Target, an acyl-CoA thioester hydrolase from Aeromicrobium: MHTVARPTMDQIDALGTALSLVALPEFEDGNGHVNVGHYYRLHMEAGDAAFQRLGFDEEYRDRTGHSVFSVEHHIKFLDESLVGDELSVHLRLLGVSAKALHAQTILVNRSRGTVANTLEFLELHVDLTTRRTTAMPQHLVAPLEALRDEHAALPWGLPLAGPLGVR

Starting binder, a 72-residue minibinder: RQFDQFARFLESLLRDVSDDHDDLIDAIERFLEFVGENSAFDRDFSLSIAFRNGIVTLSQGDDSRRFRLPGR

The two are predicted to dock like this:
Amino acid sequence: MHTVARPTMDQIDALGTALSLVALPEFEDGNGHVNVGHYYRLHMEAGDAAFQRLGFDEEYRDRTGHSVFSVEHHIKFLDESLVGDELSVHLRLLGVSAKALHAQTILVNRSRGTVANTLEFLELHVDLTTRRTTAMPQHLVAPLEALRDEHAALPWGLPLAGPLGVR
Amino acid sequence: RQFDQFARFLESLLRDVSDDHDDLIDAIERFLEFVGENSAFDRDFSLSIAFRNGIVTLSQGDDSRRFRLPGR
Repeated sequence: MHTVARPTMDQIDALGTALSLVALPEFEDGNGHVNVGHYYRLHMEAGDAAFQRLGFDEEYRDRTGHSVFSVEHHIKFLDESLVGDELSVHLRLLGVSAKALHAQTILVNRSRGTVANTLEFLELHVDLTTRRTTAMPQHLVAPLEALRDEHAALPWGLPLAGPLGVR
Repeated sequence: RQFDQFARFLESLLRDVSDDHDDLIDAIERFLEFVGENSAFDRDFSLSIAFRNGIVTLSQGDDSRRFRLPGR
């Protein structure tokens, strides 16, 4: 096993849970394990769910013409999952700027007590009409900065891709 | 040479991507399904995909390949 400093499931649960599910039969590939494309979908769904709760939902998009778009992904696979395993996905907010969010989603296999994989990603706040980045309103930024600070105070982490960050 | 196989498959998916961002994400999901089906990769493996300014960059370790999206 790659020697990753291992947070416990209780430590990861301090982030809250963005998505919880049982691995479905259709997730399995010809190698007998959950396929990496399905992990990716779960990370994306979890990120979407988490950011919707933070104010980036369809009502926000319809009212403002703005949205957050994921633009950079680093995927790391640590352990396998099987059909029937109980999975959860958790979001750690790593960075916030006026126009960008830097985050990591952590997929936990609860049946095995392992971190199965992580997605590190960058989101850009975009005006959908002009297709250019635009500043997020302060009423969204302030709670995001508070969450980033709360998550930064946790005494554990998982590997990151290095120079990925908000600017 | 598995990276080259991955890069060629991603390129083929990207030829059909519209300017809708969700189409790009769907293409990446289908690409990763292909990766999962066509590799016996170790558990400690990583892959990076960046998509900015109409360019998609696939990276794994020291290997990197760039693709320009249609009409961009």

The site had two parts. The binder's second helix lay against target V36, Y40, R41 and M44, ending near the loop around target D29. Its first strand paired with the target strand running from S70 to F77. All structures and binding effects described here were computed, not measured. Each variant was compared with the parent sequence, the best design up to that point, and all substitutions are in the binder.

## Variant 1

In E29I+G36S+D44G, the outgoing glutamate had formed a salt bridge with target R41, the glycine a backbone hydrogen bond to target N31, and the aspartate a backbone pairing with target F77. The substitutions made the binder less sticky in the prediction, and the parent stayed. The serine reached target N35 and V36, but the salt bridge and pairing disappeared. Flexible glycine may have frayed the strand.

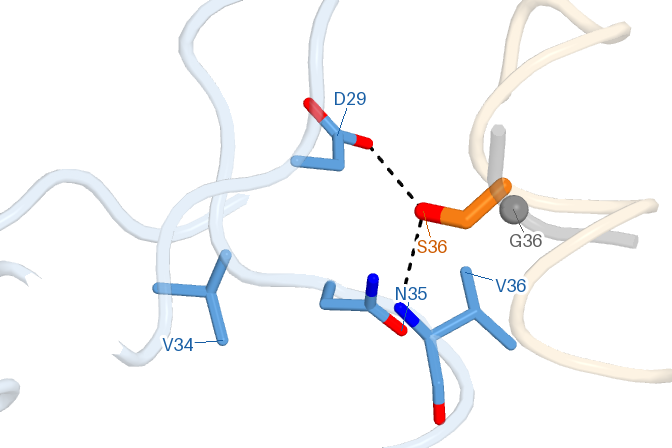
G36S beside target D29, V34, N35 and V36, with the old side chain gray, the new one orange and target residues blue. In every panel, a dashed line is a polar contact in that particular model; the text follows the consensus of the predictions, so the two can differ.

## Variant 2

E29F+E37G+L47P replaced that same bridging glutamate, another beside target D29, and a leucine paired with target I75. Introducing them decreased predicted affinity, so they were dropped. The phenylalanine spread across target G37, H38, Y40 and R41, but binder F45 lost its pairing with target F77. Proline, lacking a backbone NH, probably disturbed the strand.

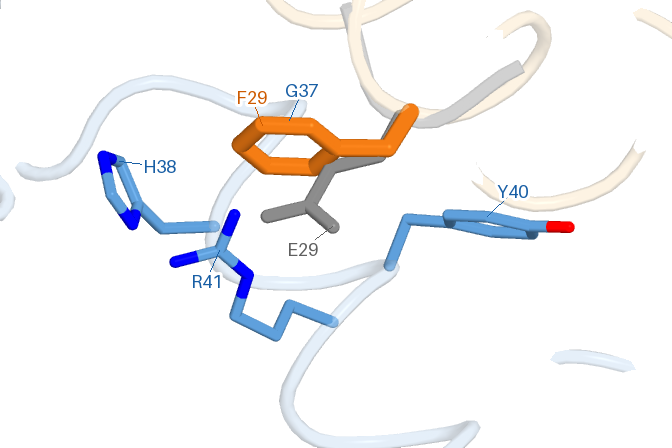
E29F beside target G37, H38, Y40 and R41.

## Variant 3

D19Q+E33S+I49H changed an aspartate that grazed target R131 and two residues whose backbones bonded to target N35 and H73, respectively. The modelled complex was strongly destabilized, and the parent remained. The histidine hydrogen-bonded to target Y40 and H73, yet binder L32 left target I75. A bulkier, polar ring between strand and helix may have displaced its neighbors.

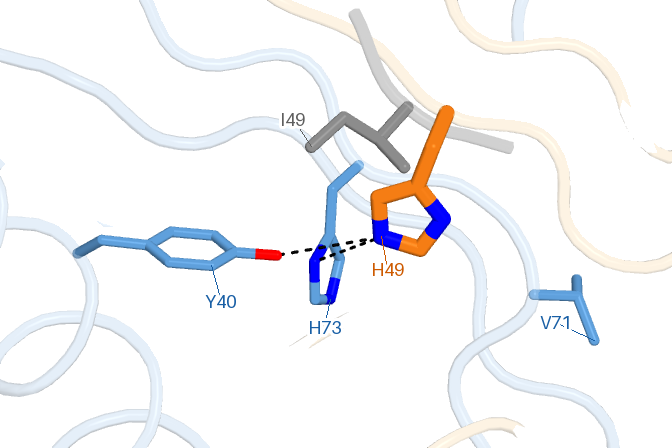
I49H beside target Y40, V71 and H73.

## Variant 4

In D19K+L32F+E37R, the aspartate had been peripheral, the leucine had covered target V36, Y40 and I75, and the glutamate had faced the like charge of target D29. The binder was predicted to hold the target about as firmly, leaving the parent in place. The phenylalanine retained target Y40 and I75, while the arginine formed no salt bridge with target D29. Any relief from repulsion may have been offset by binder E29 losing target R41.

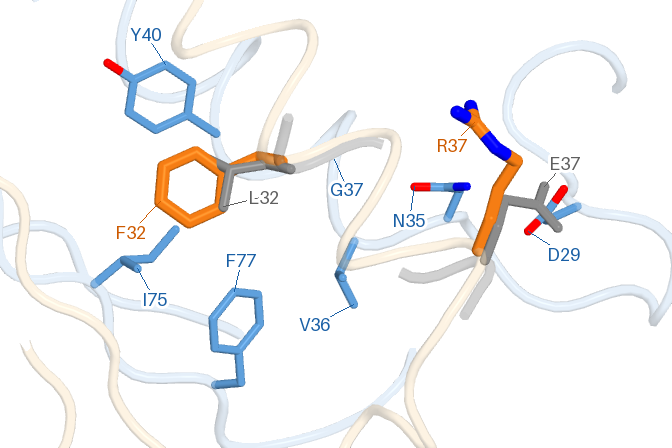
L32F and E37R near target D29, N35, V36, Y40 and I75.

## Variant 5

I28Y+L32K+D44H+A50L altered two helix residues resting on target Y40 and two strand residues meeting target F77 and E72. The binder became far less sticky in the prediction, and the set was discarded. No reliable pose emerged. Lysine's charge on a hydrophobic patch was a plausible cause, as was tyrosine's bulk.

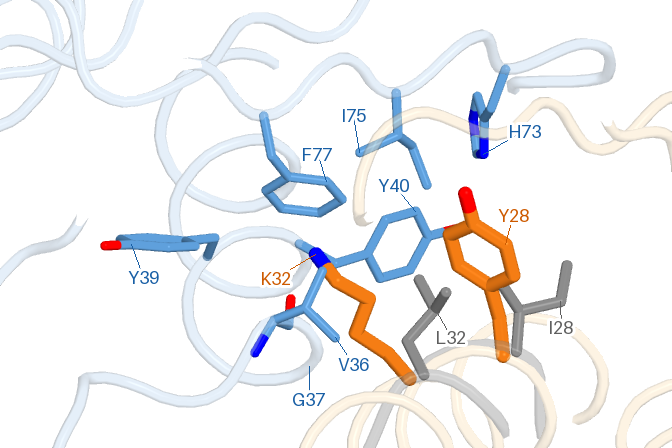
L32K and I28Y laid onto the parent's pose, near target V36, Y40, I75 and F77.

## Variant 6

I28V+E29I+A50D replaced an isoleucine on target Y40, the glutamate bridging to target R41, and an alanine against target E72. Predicted affinity increased, and this became the parent sequence. Both new helix residues lay on target Y40, and binder E33 took over the salt bridge to target R41. Hydrophobic packing with that charge still paired probably outweighed placing aspartate near target E72. E29I had also appeared in variant 1, so its companions mattered.

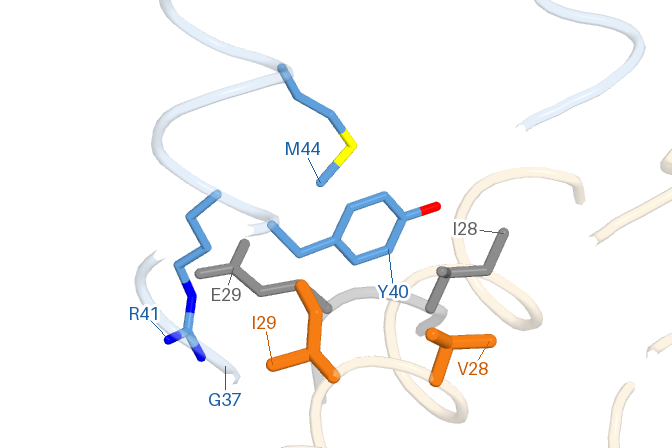
E29I and I28V beside target G37, Y40, R41 and M44.

## Variant 7

R1S+F6W+S48D changed two residues with no lasting target contact and a serine hydrogen-bonded to target H74. The modelled complex was stabilized, and all three were carried forward. The aspartate kept the hydrogen bond and also touched target E72, despite their like charges. The contacts did not clearly explain the gain, and the distant substitutions may have acted through the fold.

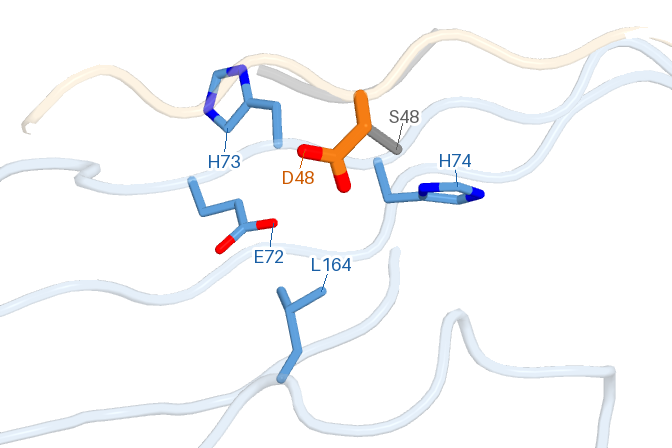
S48D beside target E72, H73, H74 and L164.

## Variant 8

F41Y+F45I+F51Y replaced three phenylalanines, which had covered target F77 to E80, F77, and S70 to H73, respectively. The binder was expected to hold the target much less firmly, and the parent stayed. Binder Y51 hydrogen-bonded to target Y40 and H73 but left S70 and E72, while binder I45 lost its backbone pairing with target F77. The new polar bonds apparently could not repay the loosening along the strand.

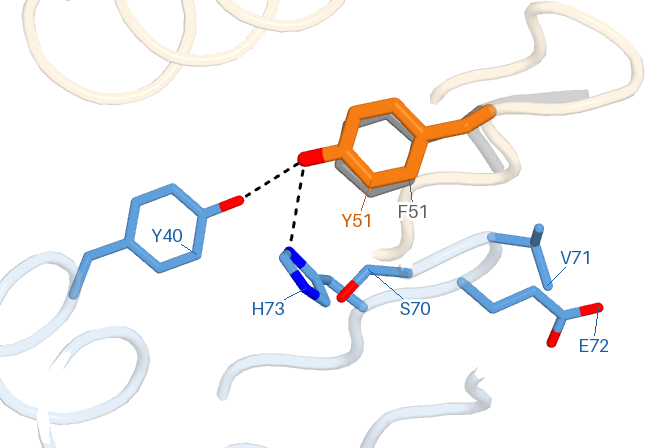
F51Y beside target Y40, S70, V71, E72 and H73.

## Variant 9

In E33L+F45Y+I49V, the glutamate had bridged to target R41, the phenylalanine had lain on target F77, and the isoleucine had touched target H73 and I75. The predicted binder was about as sticky as the parent, which was retained. Tyrosine preserved both packing and pairing at target F77, while valine kept only its backbone bond. A new salt bridge from binder R43 to target D79 may have compensated for the one lost.

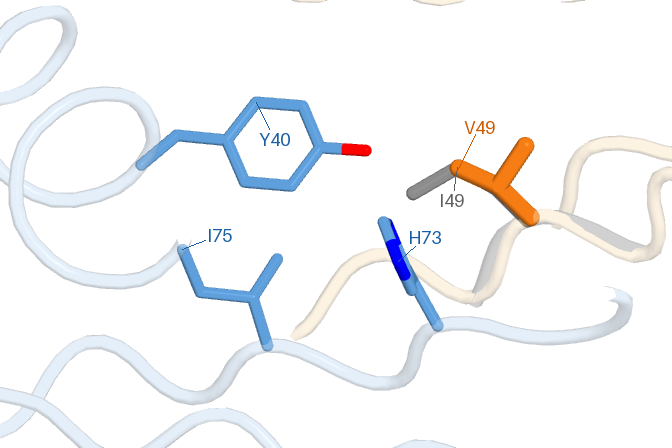
I49V beside target Y40, H73 and I75.

## Variant 10

E37V+F45I+L47H changed a glutamate only loosely near target D29 and the strand residues paired with target F77 and I75. Predicted affinity fell sharply, and none was kept. The model could not place the binder with confidence. Removing an aromatic ring while adding a polar one likely spoiled the strand's hydrophobic face.

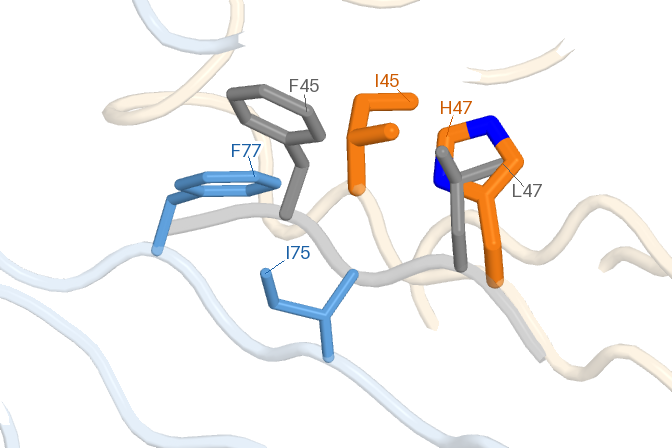
L47H and F45I beside target I75 and F77.

## Variant 11

I25P+L32D+E33F replaced helix residues touching target M44, the patch around target V36 and F77, and target N35 and R41, respectively. The complex was greatly destabilized in the prediction, so the parent stood. The pose was too uncertain to assign contacts. Proline could have broken the helix, aspartate would have faced hydrophobic surface, and phenylalanine could not form the salt bridge.

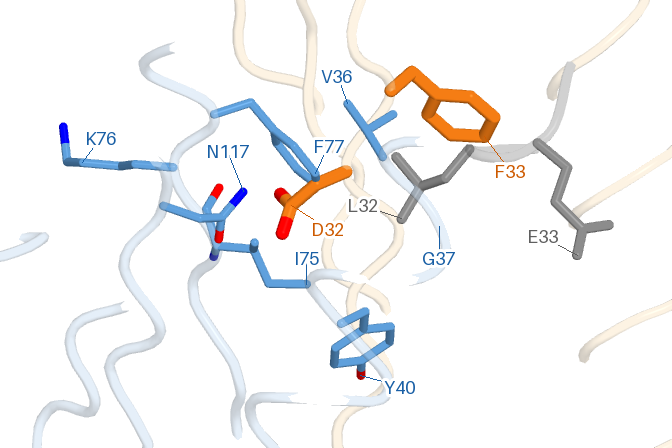
L32D and E33F laid onto the parent's pose, near target V36, G37, Y40 and F77.

## Variant 12

In L32A+G36S+E37D+D42S, the leucine had touched target V36, G37, Y40 and F77, and the glycine's backbone had bonded to target N31. The two acids had made little or no contact. The binder was predicted to hold the target more firmly and became the new parent.

Alanine still touched target V36 and F77. Binder S36 hydrogen-bonded to target D29 and the V36 backbone, while binder D37 and S42 bonded to target G30 and E80, respectively. G36S had accompanied a loss in variant 1, without the bond to target D29. The smaller residue at binder position 32 may have let the helix settle into this polar network.

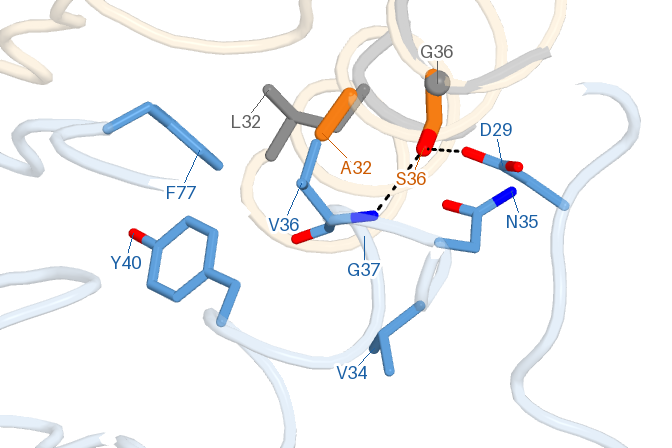
L32A and G36S near target D29, N35, V36, Y40 and F77.

## Variant 13

H21N+S36G+R43V replaced a histidine bonded to target S70, the serine bonded to target D29 and V36, and an arginine against target D79. The modelled binder was much less sticky, and the parent was kept. Asparagine preserved the bond to target S70 and valine touched target L78 to E80, but glycine made only glancing contacts. Losing the serine's hydrogen bonds was the likeliest cost.

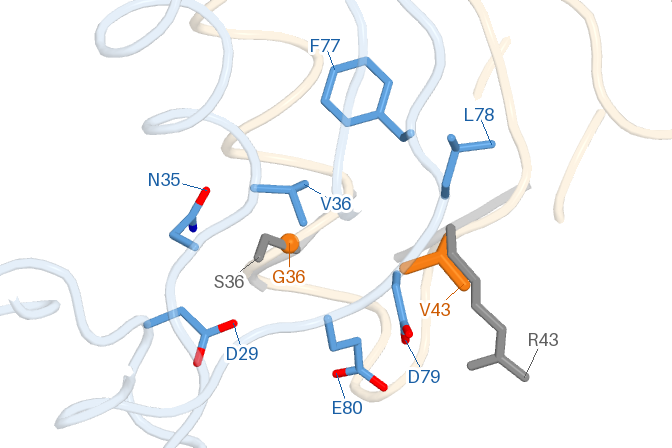
S36G and R43V near target D29, N35, V36, L78, D79 and E80.

## Variant 14

E33L+S46L+R52K changed the glutamate bridging to target R41, a serine on target K76 and an arginine on target V71. Predicted affinity decreased steeply, and the set was dropped. Binder L46 added contact with target H74, but the salt bridge vanished, lysine scarcely reached target V71, and binder S36 lost its bond to target V36. Since variant 9 had tolerated E33L, the missing bridge was probably not the whole explanation.

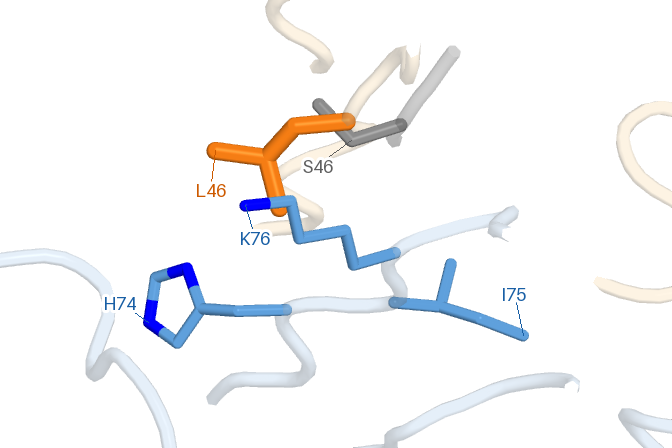
S46L beside target H74, I75 and K76.

## Variant 15

In S36E+L47F+D48E, the serine had bonded to target D29, the leucine had covered target I75 and F77, and the aspartate had bonded to target H74. The computed complex was severely destabilized, leaving the parent unchanged. Phenylalanine kept the leucine's contacts, but both glutamates lost the hydrogen bonds and faced acids, target D29 and E72. Repulsion with nothing to offset it was a likely cause.

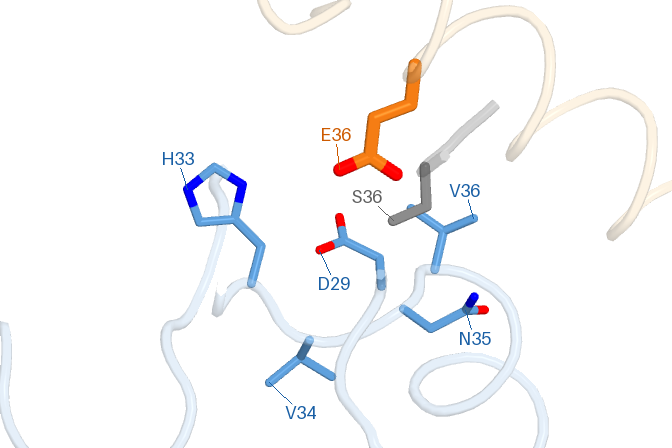
S36E beside target D29, H33, V34, N35 and V36.

## Variant 16

S36D+R43Q+F45E+D48E altered the same serine and aspartate, along with the arginine on target D79 and the phenylalanine on target F77. The binder was predicted to hold the target far less firmly, and nothing was carried forward. Binder D36 faced the like charge of target D29, glutamine lost contact, and binder E45 gave up its packing and pairing with target F77. Added negative charge seemed to suit neither surface.

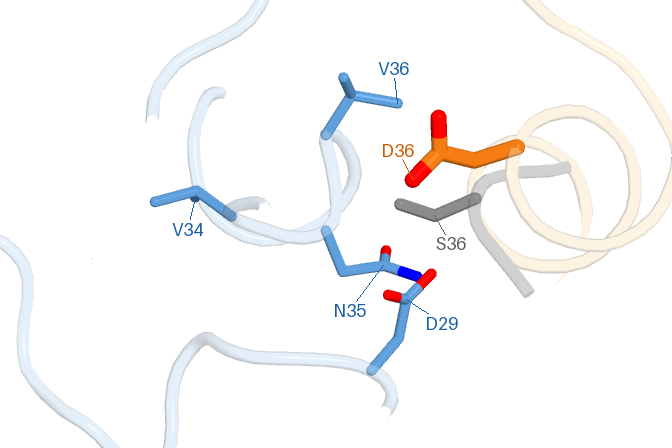
S36D beside target D29, V34, N35 and V36.

## Variant 17

I25H+A32S+D44E replaced an isoleucine on target Y40 and M44, the alanine on target V36 and F77, and an aspartate paired with the target F77 backbone. The binder was less sticky in the prediction, so the parent stayed. Histidine and serine kept those contacts but brought polarity to largely hydrophobic surfaces, which may have hurt. The glutamate gained a salt bridge to target R6 but lost the strand pairing.

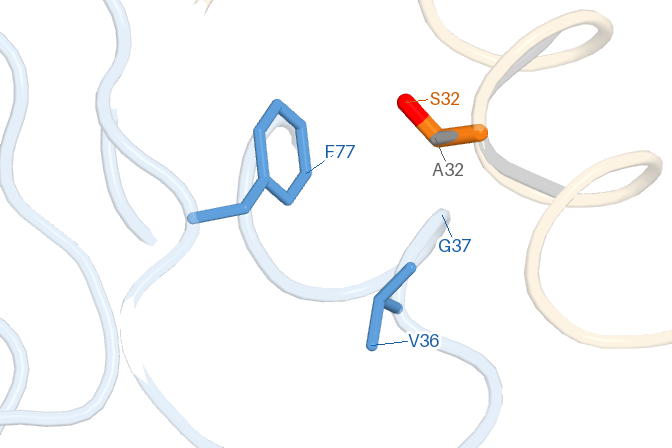
A32S beside target V36, G37 and F77.

## Variant 18

I25T+A32R+F41M changed the same isoleucine and alanine, plus a phenylalanine that only brushed target E80. Predicted affinity dropped greatly, and the parent was retained. Arginine bridged to target E80 but left F77, threonine left target M44, and methionine made no lasting contact. Binder H21 and I29 also lost target S70 and Y40, suggesting that the long, charged side chain had shifted the helix.

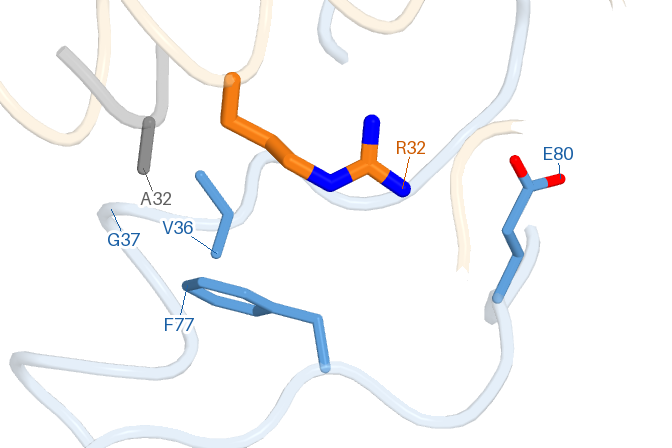
A32R beside target V36, G37, F77 and E80.

## The resulting design

The best design was variant 12: SQFDQWARFLESLLRDVSDDHDDLIDAVIRFAEFVSDNSAFSRDFSLDIDFRNGIVTLSQGDDSRRFRLPGR

It combined I28V+E29I+A50D, R1S+F6W+S48D and L32A+G36S+E37D+D42S. Its predicted binding was far stronger than that of the starting binder, with a confidently modelled interface.

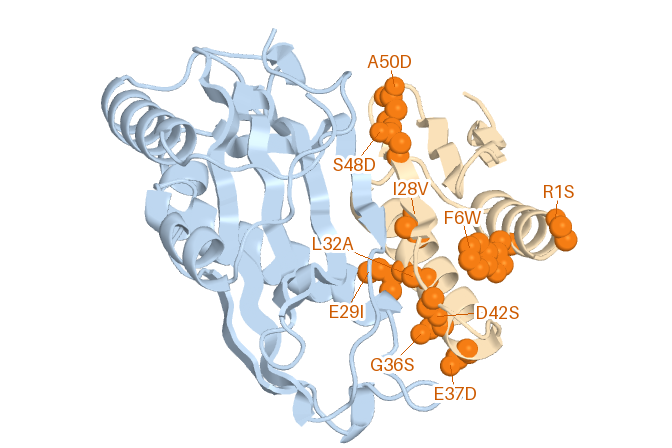
The final complex, with the target pale blue, the binder pale orange and side chains that differ from the start as orange spheres.

## What the target wants

Substitutions always came in groups, so individual preferences are inferences. On the binder helix, the predictions favored aliphatic residues at 25, 28 and 29 over target Y40, with position 25 also reaching target M44. Position 32 needed a nonpolar side chain, alanine in the best design. Glutamate at 33 paired with target R41, and histidine at 21 bonded to target S70. Alongside binder A32, D37 and S42, serine at 36 supplied a small hydrogen-bond donor for target D29.

On the binder strand, the predictions favored intact backbone pairing with target V71, H73, I75 and F77. This went with aspartate at 44, an aromatic residue at 45, leucine at 47, an aliphatic residue at 49 and phenylalanine at 51. A short hydrogen-bonding side chain at 48 suited target H74.

They argued against charge at binder position 32, acids at 36 or 45, glutamate at 48, polar residues on the hydrophobic faces, and proline within the helix or strand. New hydrogen bonds and salt bridges were a poor trade when they came at the expense of helix packing or strand pairing.